# A helical minibinder against DNA protection during starvation protein 1

The starting design is a 64-residue minibinder whose two helices lie against a largely helical, acidic surface of DNA protection during starvation protein 1 from Blastopirellula. Nothing here was measured: the structures and outcomes alike are computed predictions.

Target sequence: MTDHGAVKELGKLLADFAVFYQKLRGYHWNVVGKDFFPLHAKFEELYVAAAESIDEIAERIRGLGGNPPCTLAEFLKLTTLVEDNSQASAEAMVANLHADMGKLNDHVKKVHTHAEEIGDTGTVIILEDFIVSLEKERWMLSSYLQT

Starting binder: MKKLSEKEKKKLKKKILKIMKTILKAIVKFIKKNFPKKSAKPIIHALFFYQDKIKKYIDKKLGL

Modelled complex:
Amino acid sequence: MTDHGAVKELGKLLADFAVFYQKLRGYHWNVVGKDFFPLHAKFEELYVAAAESIDEIAERIRGLGGNPPCTLAEFLKLTTLVEDNSQASAEAMVANLHADMGKLNDHVKKVHTHAEEIGDTGTVIILEDFIVSLEKERWMLSSYLQT
Amino acid sequence: MKKLSEKEKKKLKKKILKIMKTILKAIVKFIKKNFPKKSAKPIIHALFFYQDKIKKYIDKKLGL
Repeated sequence: MTDHGAVKELGKLLADFAVFYQKLRGYHWNVVGKDFFPLHAKFEELYVAAAESIDEIAERIRGLGGNPPCTLAEFLKLTTLVEDNSQASAEAMVANLHADMGKLNDHVKKVHTHAEEIGDTGTVIILEDFIVSLEKERWMLSSYLQT
Repeated sequence: MKKLSEKEKKKLKKKILKIMKTILKAIVKFIKKNFPKKSAKPIIHALFFYQDKIKKYIDKKLGL
């Protein structure tokens, strides 16, 4: 097992994305109301993107010689996100996702700063893409919440 | 060889890695745009692998 600093931090980030992914799936299954069709589709779009991010993080950990956390128990132990039973209103679901994306983006930025400090360029490139995507998606959720 | 302080060696490394990051980002973007995801992924993994090796080599040559 490598003791590469980015590996440990990427594992924590992976856990956050894994919990976020499952929250999106729950919201996709359980959203109701007049905004059902656009939100049902949007939540699916988001969890497909989150699954791709999970894969990228896990494989970067492997590329650095590490072993990604890969059980639900490990994810729940490491995550900074809070699970949700998906019983909230459609607007509350979007508000919760907006808050979670803020936490994710802050976490991505912290790992990005560390990766830059240690010269882990591959990690830097991956995480810069995540920052751009998360900020764009947060803007879209904000637009929904403010109308 | 031109004598570089520890501070100058770290500054030189930072400049080299910044240039390499710019080039690598452009290559990754080109590959993602022009190859199916399935084909692009192993190429990008290989690019990151060699970048990681080059960084280790630079550290060794600069005594960092």

Binder residues L24 and F48 rest on the target's I125, and F48 also reaches its R60, G122 and I126. Lysines ring this nonpolar patch. On the binder's first helix, K21 forms salt bridges with target E116 and E128, K25 with E128, and K32 with E56 and D129. On the second, K37 pairs with target E52, and K41 with D55 and E59. Further along, binder H45 hydrogen bonds to target E59, binder D52 pairs with target R60, and binder K55 meets the target's loop at G119.

Each candidate is made from the best design so far, called the template, and is compared with it. All mutations are in the binder.

## The nonpolar patch and its borders

The first candidate, L24->F + K55->E, is inferior by the score. No reliable pose is predicted, so only the old contacts offer clues. L24 lies against target I125, where a ring may be too bulky. K55 hydrogen bonds to the backbone of target I118, and glutamate cannot donate that bond. Either change could be responsible.

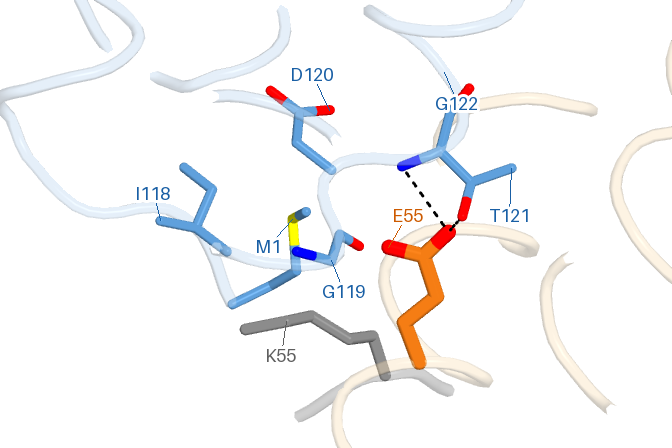
Binder K55->E near target I118, G119 and D120, with the old side chain gray, the new one orange and the target's residues blue. The close-ups each come from a single predicted structure, whose polar contacts are dashed; the text follows the consensus of the predictions, so the two can differ.

K25->H + H45->S scores about level with the template, which is retained. H25 stays on target I125 and trades a salt bridge with E128 for a hydrogen bond to D129. The short S45 no longer reaches target E59, and binder K21 loses its pairing with E116. These contacts appear dispensable, unless the new bond compensates for them.

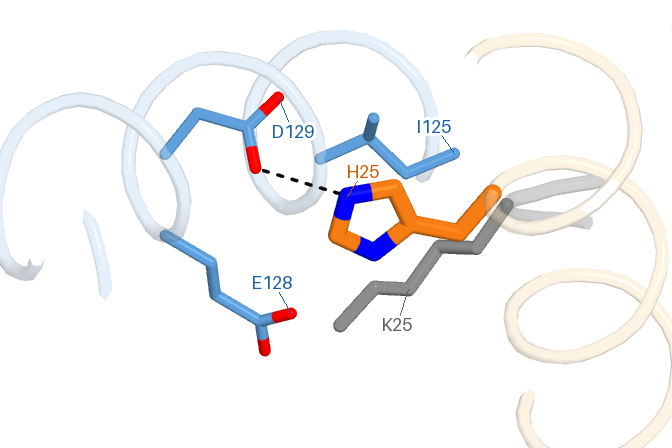
Binder K25->H beside target I125, E128 and D129.

With K13->W + H45->Q, the candidate is superior by the score and becomes the template. Q45 keeps the hydrogen bond to target E59, a natural role for an amide, though it packs less than histidine. Position 13 makes no steady contact before or after. Binder K21 loses target V124 and E128, and binder Q51 loses its hydrogen bond to T121, so the contacts do not explain the gain.

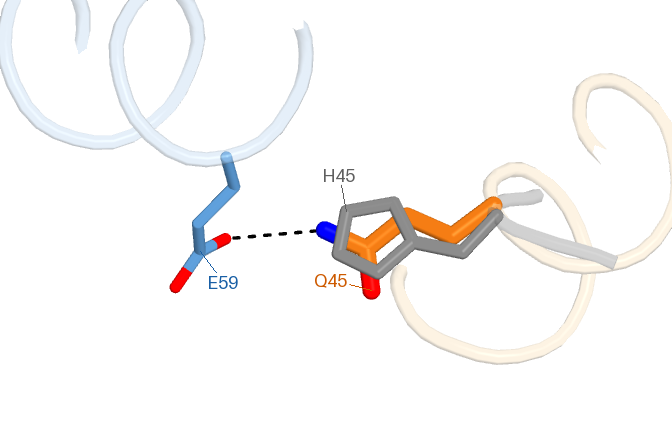
Binder H45->Q beside target E59.

## The charged rim

By the score, K21->H + K41->R is inferior. H21 touches target T121 and V124 but gives up the salt bridge with E116, while R41 preserves both bridges to target D55 and E59. The lost charge pair is the visible difference, although a cost from the larger arginine cannot be excluded.

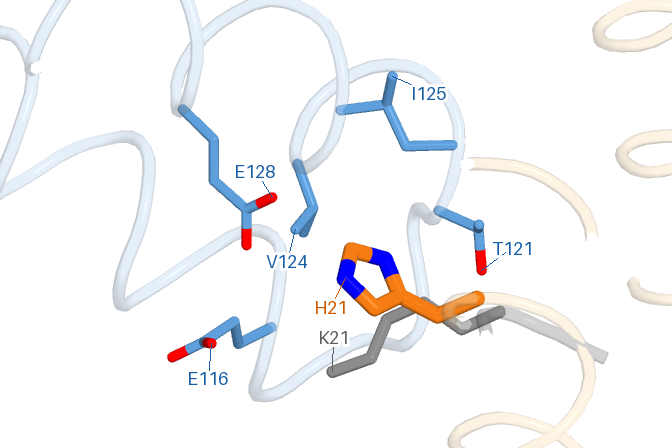
Binder K21->H among target E116, T121, V124 and E128.

K25->E + K32->F yields a far inferior candidate with no dependable pose. In the template, these lysines pair with target E128 and D129. Removing both positive charges and placing a carboxylate beside the acids probably makes this edge repulsive.

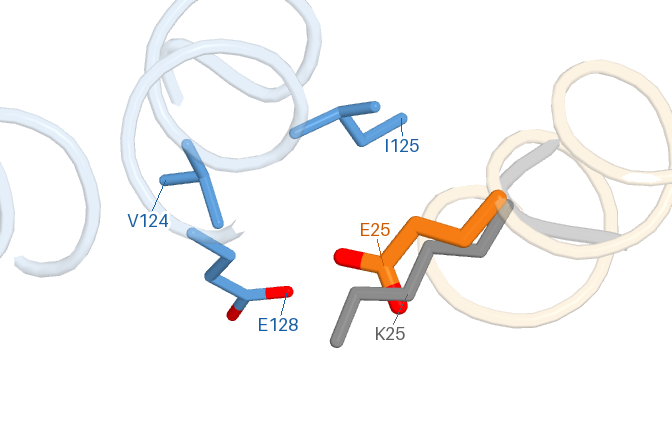
Binder K25->E, laid onto the template's pose, near target V124, I125 and E128.

The score also places K25->I + K53->Y as inferior. Isoleucine retains the packing on target I125 but cannot pair with E128, and a new contact between binder L24 and target T121 does not rescue the design. Position 53 stays clear of the target. Since the earlier H25 candidate holds level, position 25 may need a polar partner for the acids more than lysine itself.

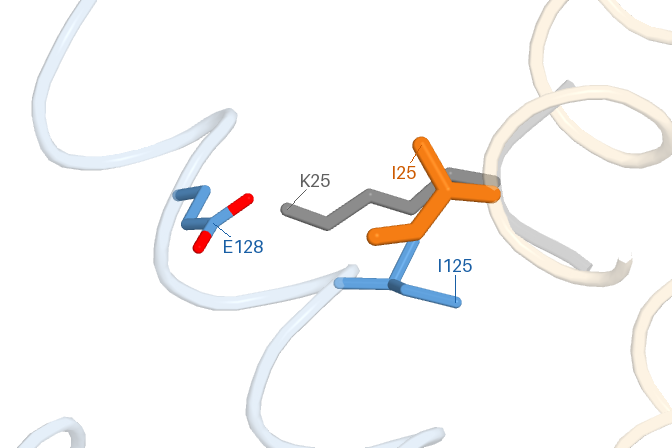
Binder K25->I beside target I125 and E128.

## The two helices across the site

F48->Y + D52->T is far inferior by the score, and the model cannot place the binder with confidence. F48 sits on target G122, I125 and I126, where an added hydroxyl might be buried without a partner. Threonine cannot replace the salt bridge from binder D52 to target R60. The two possible costs cannot be separated.

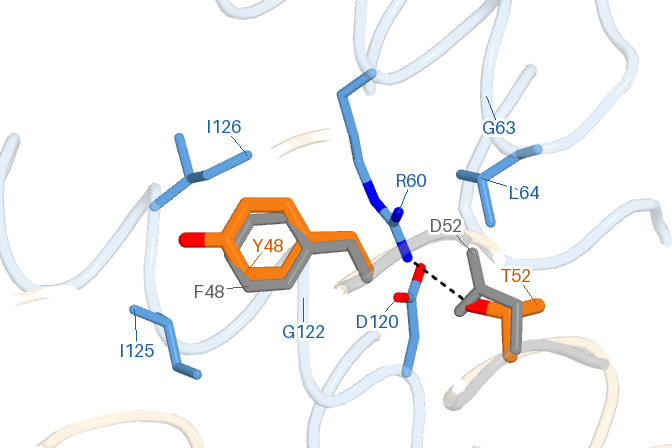
Binder F48->Y + D52->T near target R60, G122, I125 and I126.

The pair K21->Y + K32->E proves inferior. Y21 gives up target E116 but spreads across T121, V124, I125 and E128, hydrogen bonding to the last. E32 turns a salt bridge with target D129 into a close approach of like charges. That repulsion plausibly outweighs anything the ring adds.

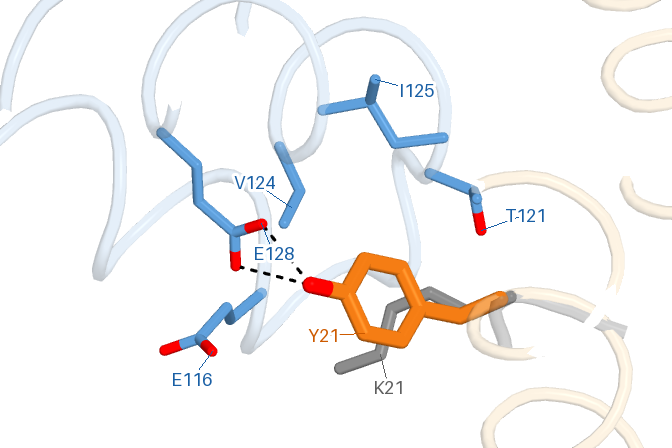
Binder K21->Y among target E116, T121, V124, I125 and E128.

For S39->G + Q45->L, the result is an inferior score. Leucine lies against target E59 without the hydrogen bond that glutamine supplies, leaving a nonpolar group beside a charge. Position 39 has no steady target contact in either form, but glycine could loosen the binder's second helix.

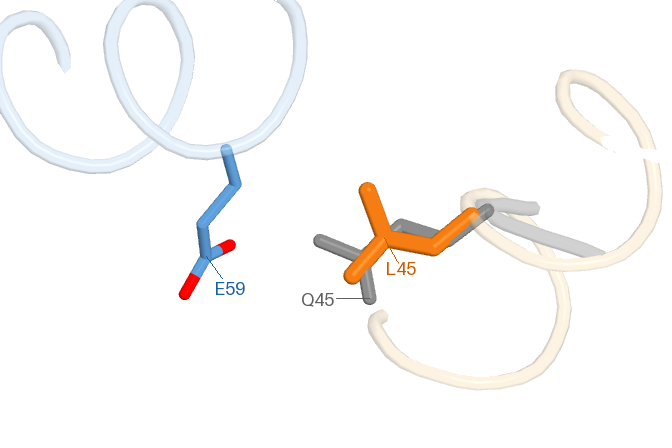
Binder Q45->L beside target E59.

Combining K41->H + F48->N gives a far inferior score and no trustworthy pose. Histidine is shorter than lysine and mostly neutral, so it is a poor replacement opposite target D55 and E59. Asparagine removes the large nonpolar surface that covers target I125 and I126. The second helix probably loses two supports at once.

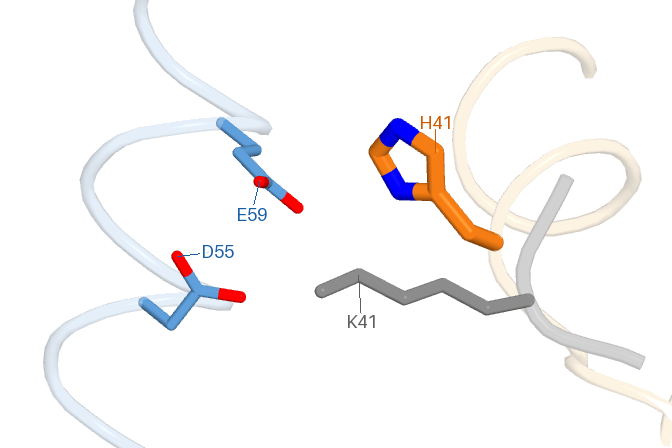
Binder K41->H, laid onto the template's pose, near target D55 and E59.

## The outer contacts

K21->R + K37->E comes out inferior by the score. R21 preserves the salt bridge to target E116 and the packing on T121, and adds V124. Binder E37, however, now faces target E52 with the same charge where lysine forms a salt bridge. The reversal is the likelier cause.

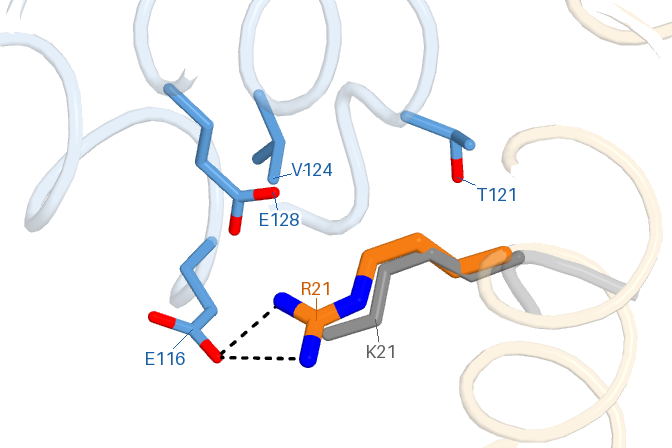
Binder K21->R among target E116, T121, V124 and E128.

An inferior score follows K53->Q + K55->V. Position 53 again makes no steady contact. V55 loses the hydrogen bond to the backbone of target I118 and only grazes G119, although binder Q51 regains its bond to T121. The loop seems to suit a long side chain with a donor at its tip.

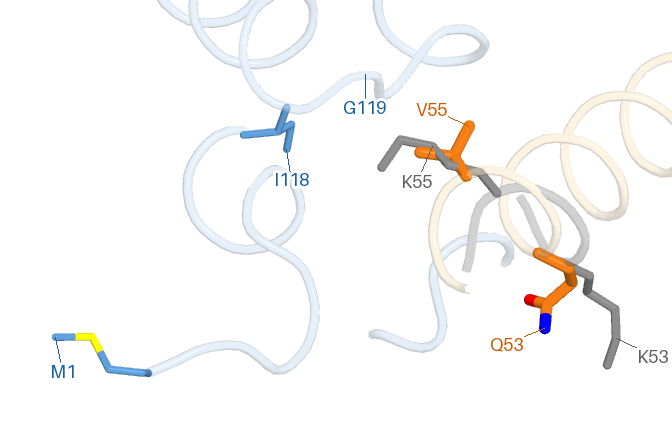
Binder K55->V + K53->Q, with target M1, I118 and G119.

The candidate carrying K32->G + D52->Q is far inferior, and its position on the target is uncertain. The mutations remove salt bridges from both helices, to target D129 and R60 respectively. Glutamine is polar but lacks the charge that complements arginine, and glycine may also destabilize the first helix.

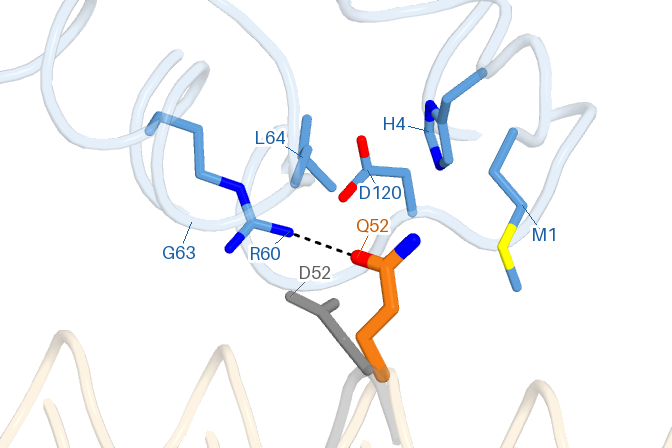
Binder D52->Q near target R60, L64 and D120.

## The first helix and the target's loop

K3->N + L17->I is superior by the score and is adopted as the template. Position 3, in a binder loop, remains out of contact, while I17 now brushes target G119 and T121. The larger changes are nearby: binder W13 settles on target I118 and G119, and binder K21 regains V124. The branched isoleucine may shift how the helix sits, though neither mutation is tested alone.

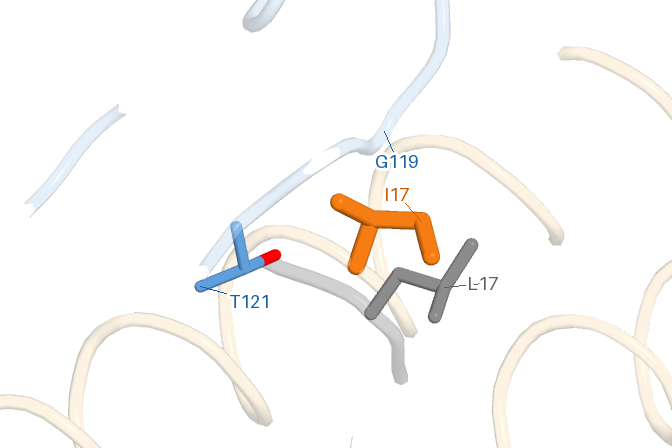
Binder L17->I near target G119 and T121.

With K21->Y + L24->V, the score is superior, and both mutations enter the template. Y21 exchanges salt bridges with target E116 and E128 for packing along T121, V124, I125 and E128, plus a hydrogen bond to E128. V24 touches T121 as well as I125. Binder I17, V28 and Q51 also gain packing, on target G119, I125 and T121 respectively.

The smaller valine may let the helix nestle closer. Tyrosine makes the same contacts in the inferior candidate with K32->E, which supports blaming the charge reversal there, although the templates differ too.

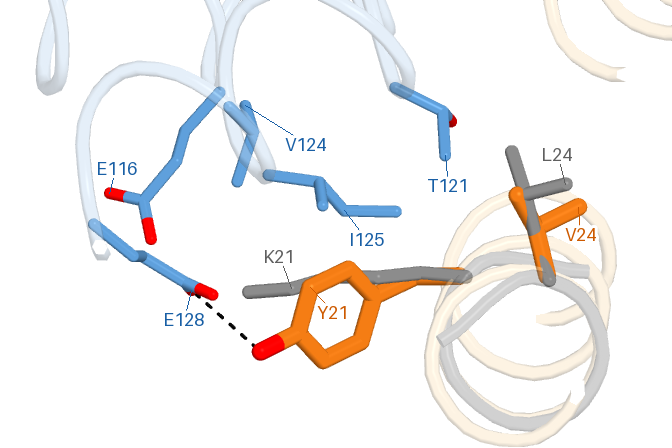
Binder K21->Y + L24->V among target T121, V124, I125 and E128.

## The face of the second helix

Q45->L + F48->L is inferior by the score. L45 again forfeits the hydrogen bond to target E59. L48 keeps target G122 and I126 but falls short of I125, and binder V24 loses T121. A new hydrogen bond from binder Q51 to the backbone of target G122 apparently cannot offset these losses.

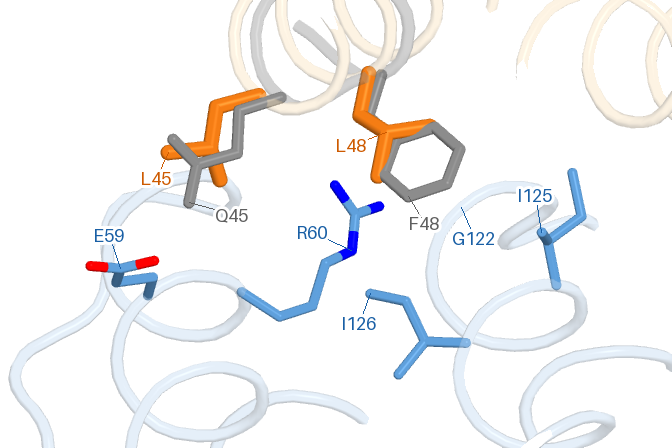
Binder F48->L + Q45->L near target E59, G122, I125 and I126.

The score marks F48->M + K55->L as far inferior. M48 covers target G122 and I125 but misses I126. L55 leaves target I118 and G119 for T121, giving up the backbone hydrogen bond. Binder I17 and Q51 gain contacts with T121, but W13 loses I118 and G119, and V24 loses T121. The fit around the loop appears to be disturbed along with the central patch.

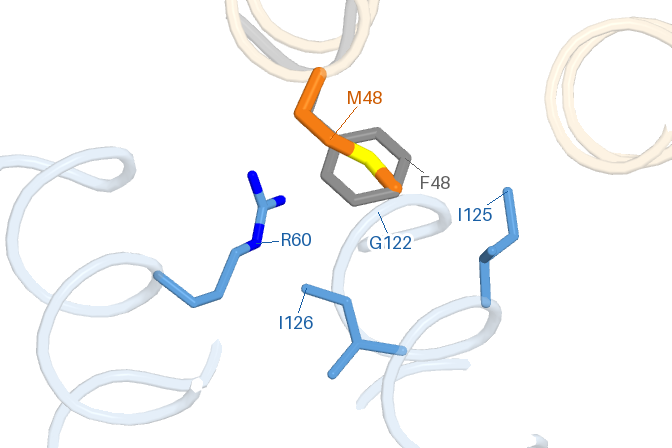
Binder F48->M near target R60, G122, I125 and I126.

## The resulting interface

The best design carries K3->N + K13->W + L17->I + K21->Y + L24->V + H45->Q. It is far superior to the start by the score, and its interface is predicted with confidence.

Final binder: MKNLSEKEKKKLWKKIIKIMYTIVKAIVKFIKKNFPKKSAKPIIQALFFYQDKIKKYIDKKLGL

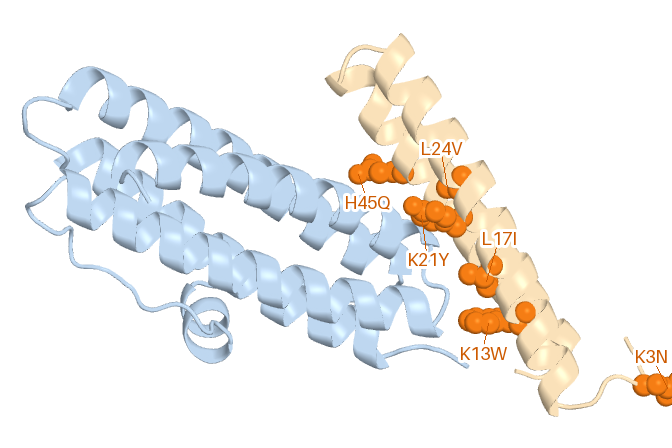
The whole final complex, with the target pale blue, the binder pale orange and the side chains that differ from the start as orange spheres.

## What this target wants

Because the mutations come in pairs, preferences at single positions are inferences. The predictions favor continuous packing from the target's I118 and G119 to its I125 and I126. The binder's first helix supplies this with large aromatics at 13 and 21 and compact branched residues at 17, 24 and 28. On the second, F48 spans target G122, I125 and I126, and every candidate replacing it is inferior.

Around the patch, the predictions favor complementary charges: binder lysines at 32, 37 and 41 facing the target's acids, and binder D52 opposite target R60. Binder position 25 suits lysine or perhaps histidine, 45 a polar residue such as glutamine beside target E59, and 55 a lysine that reaches the backbone of target I118. The changes to avoid are acids or nonpolar residues in place of these rim lysines, leucine at 45, loss of the charge at 52 and, more tentatively, a bulky ring at 24.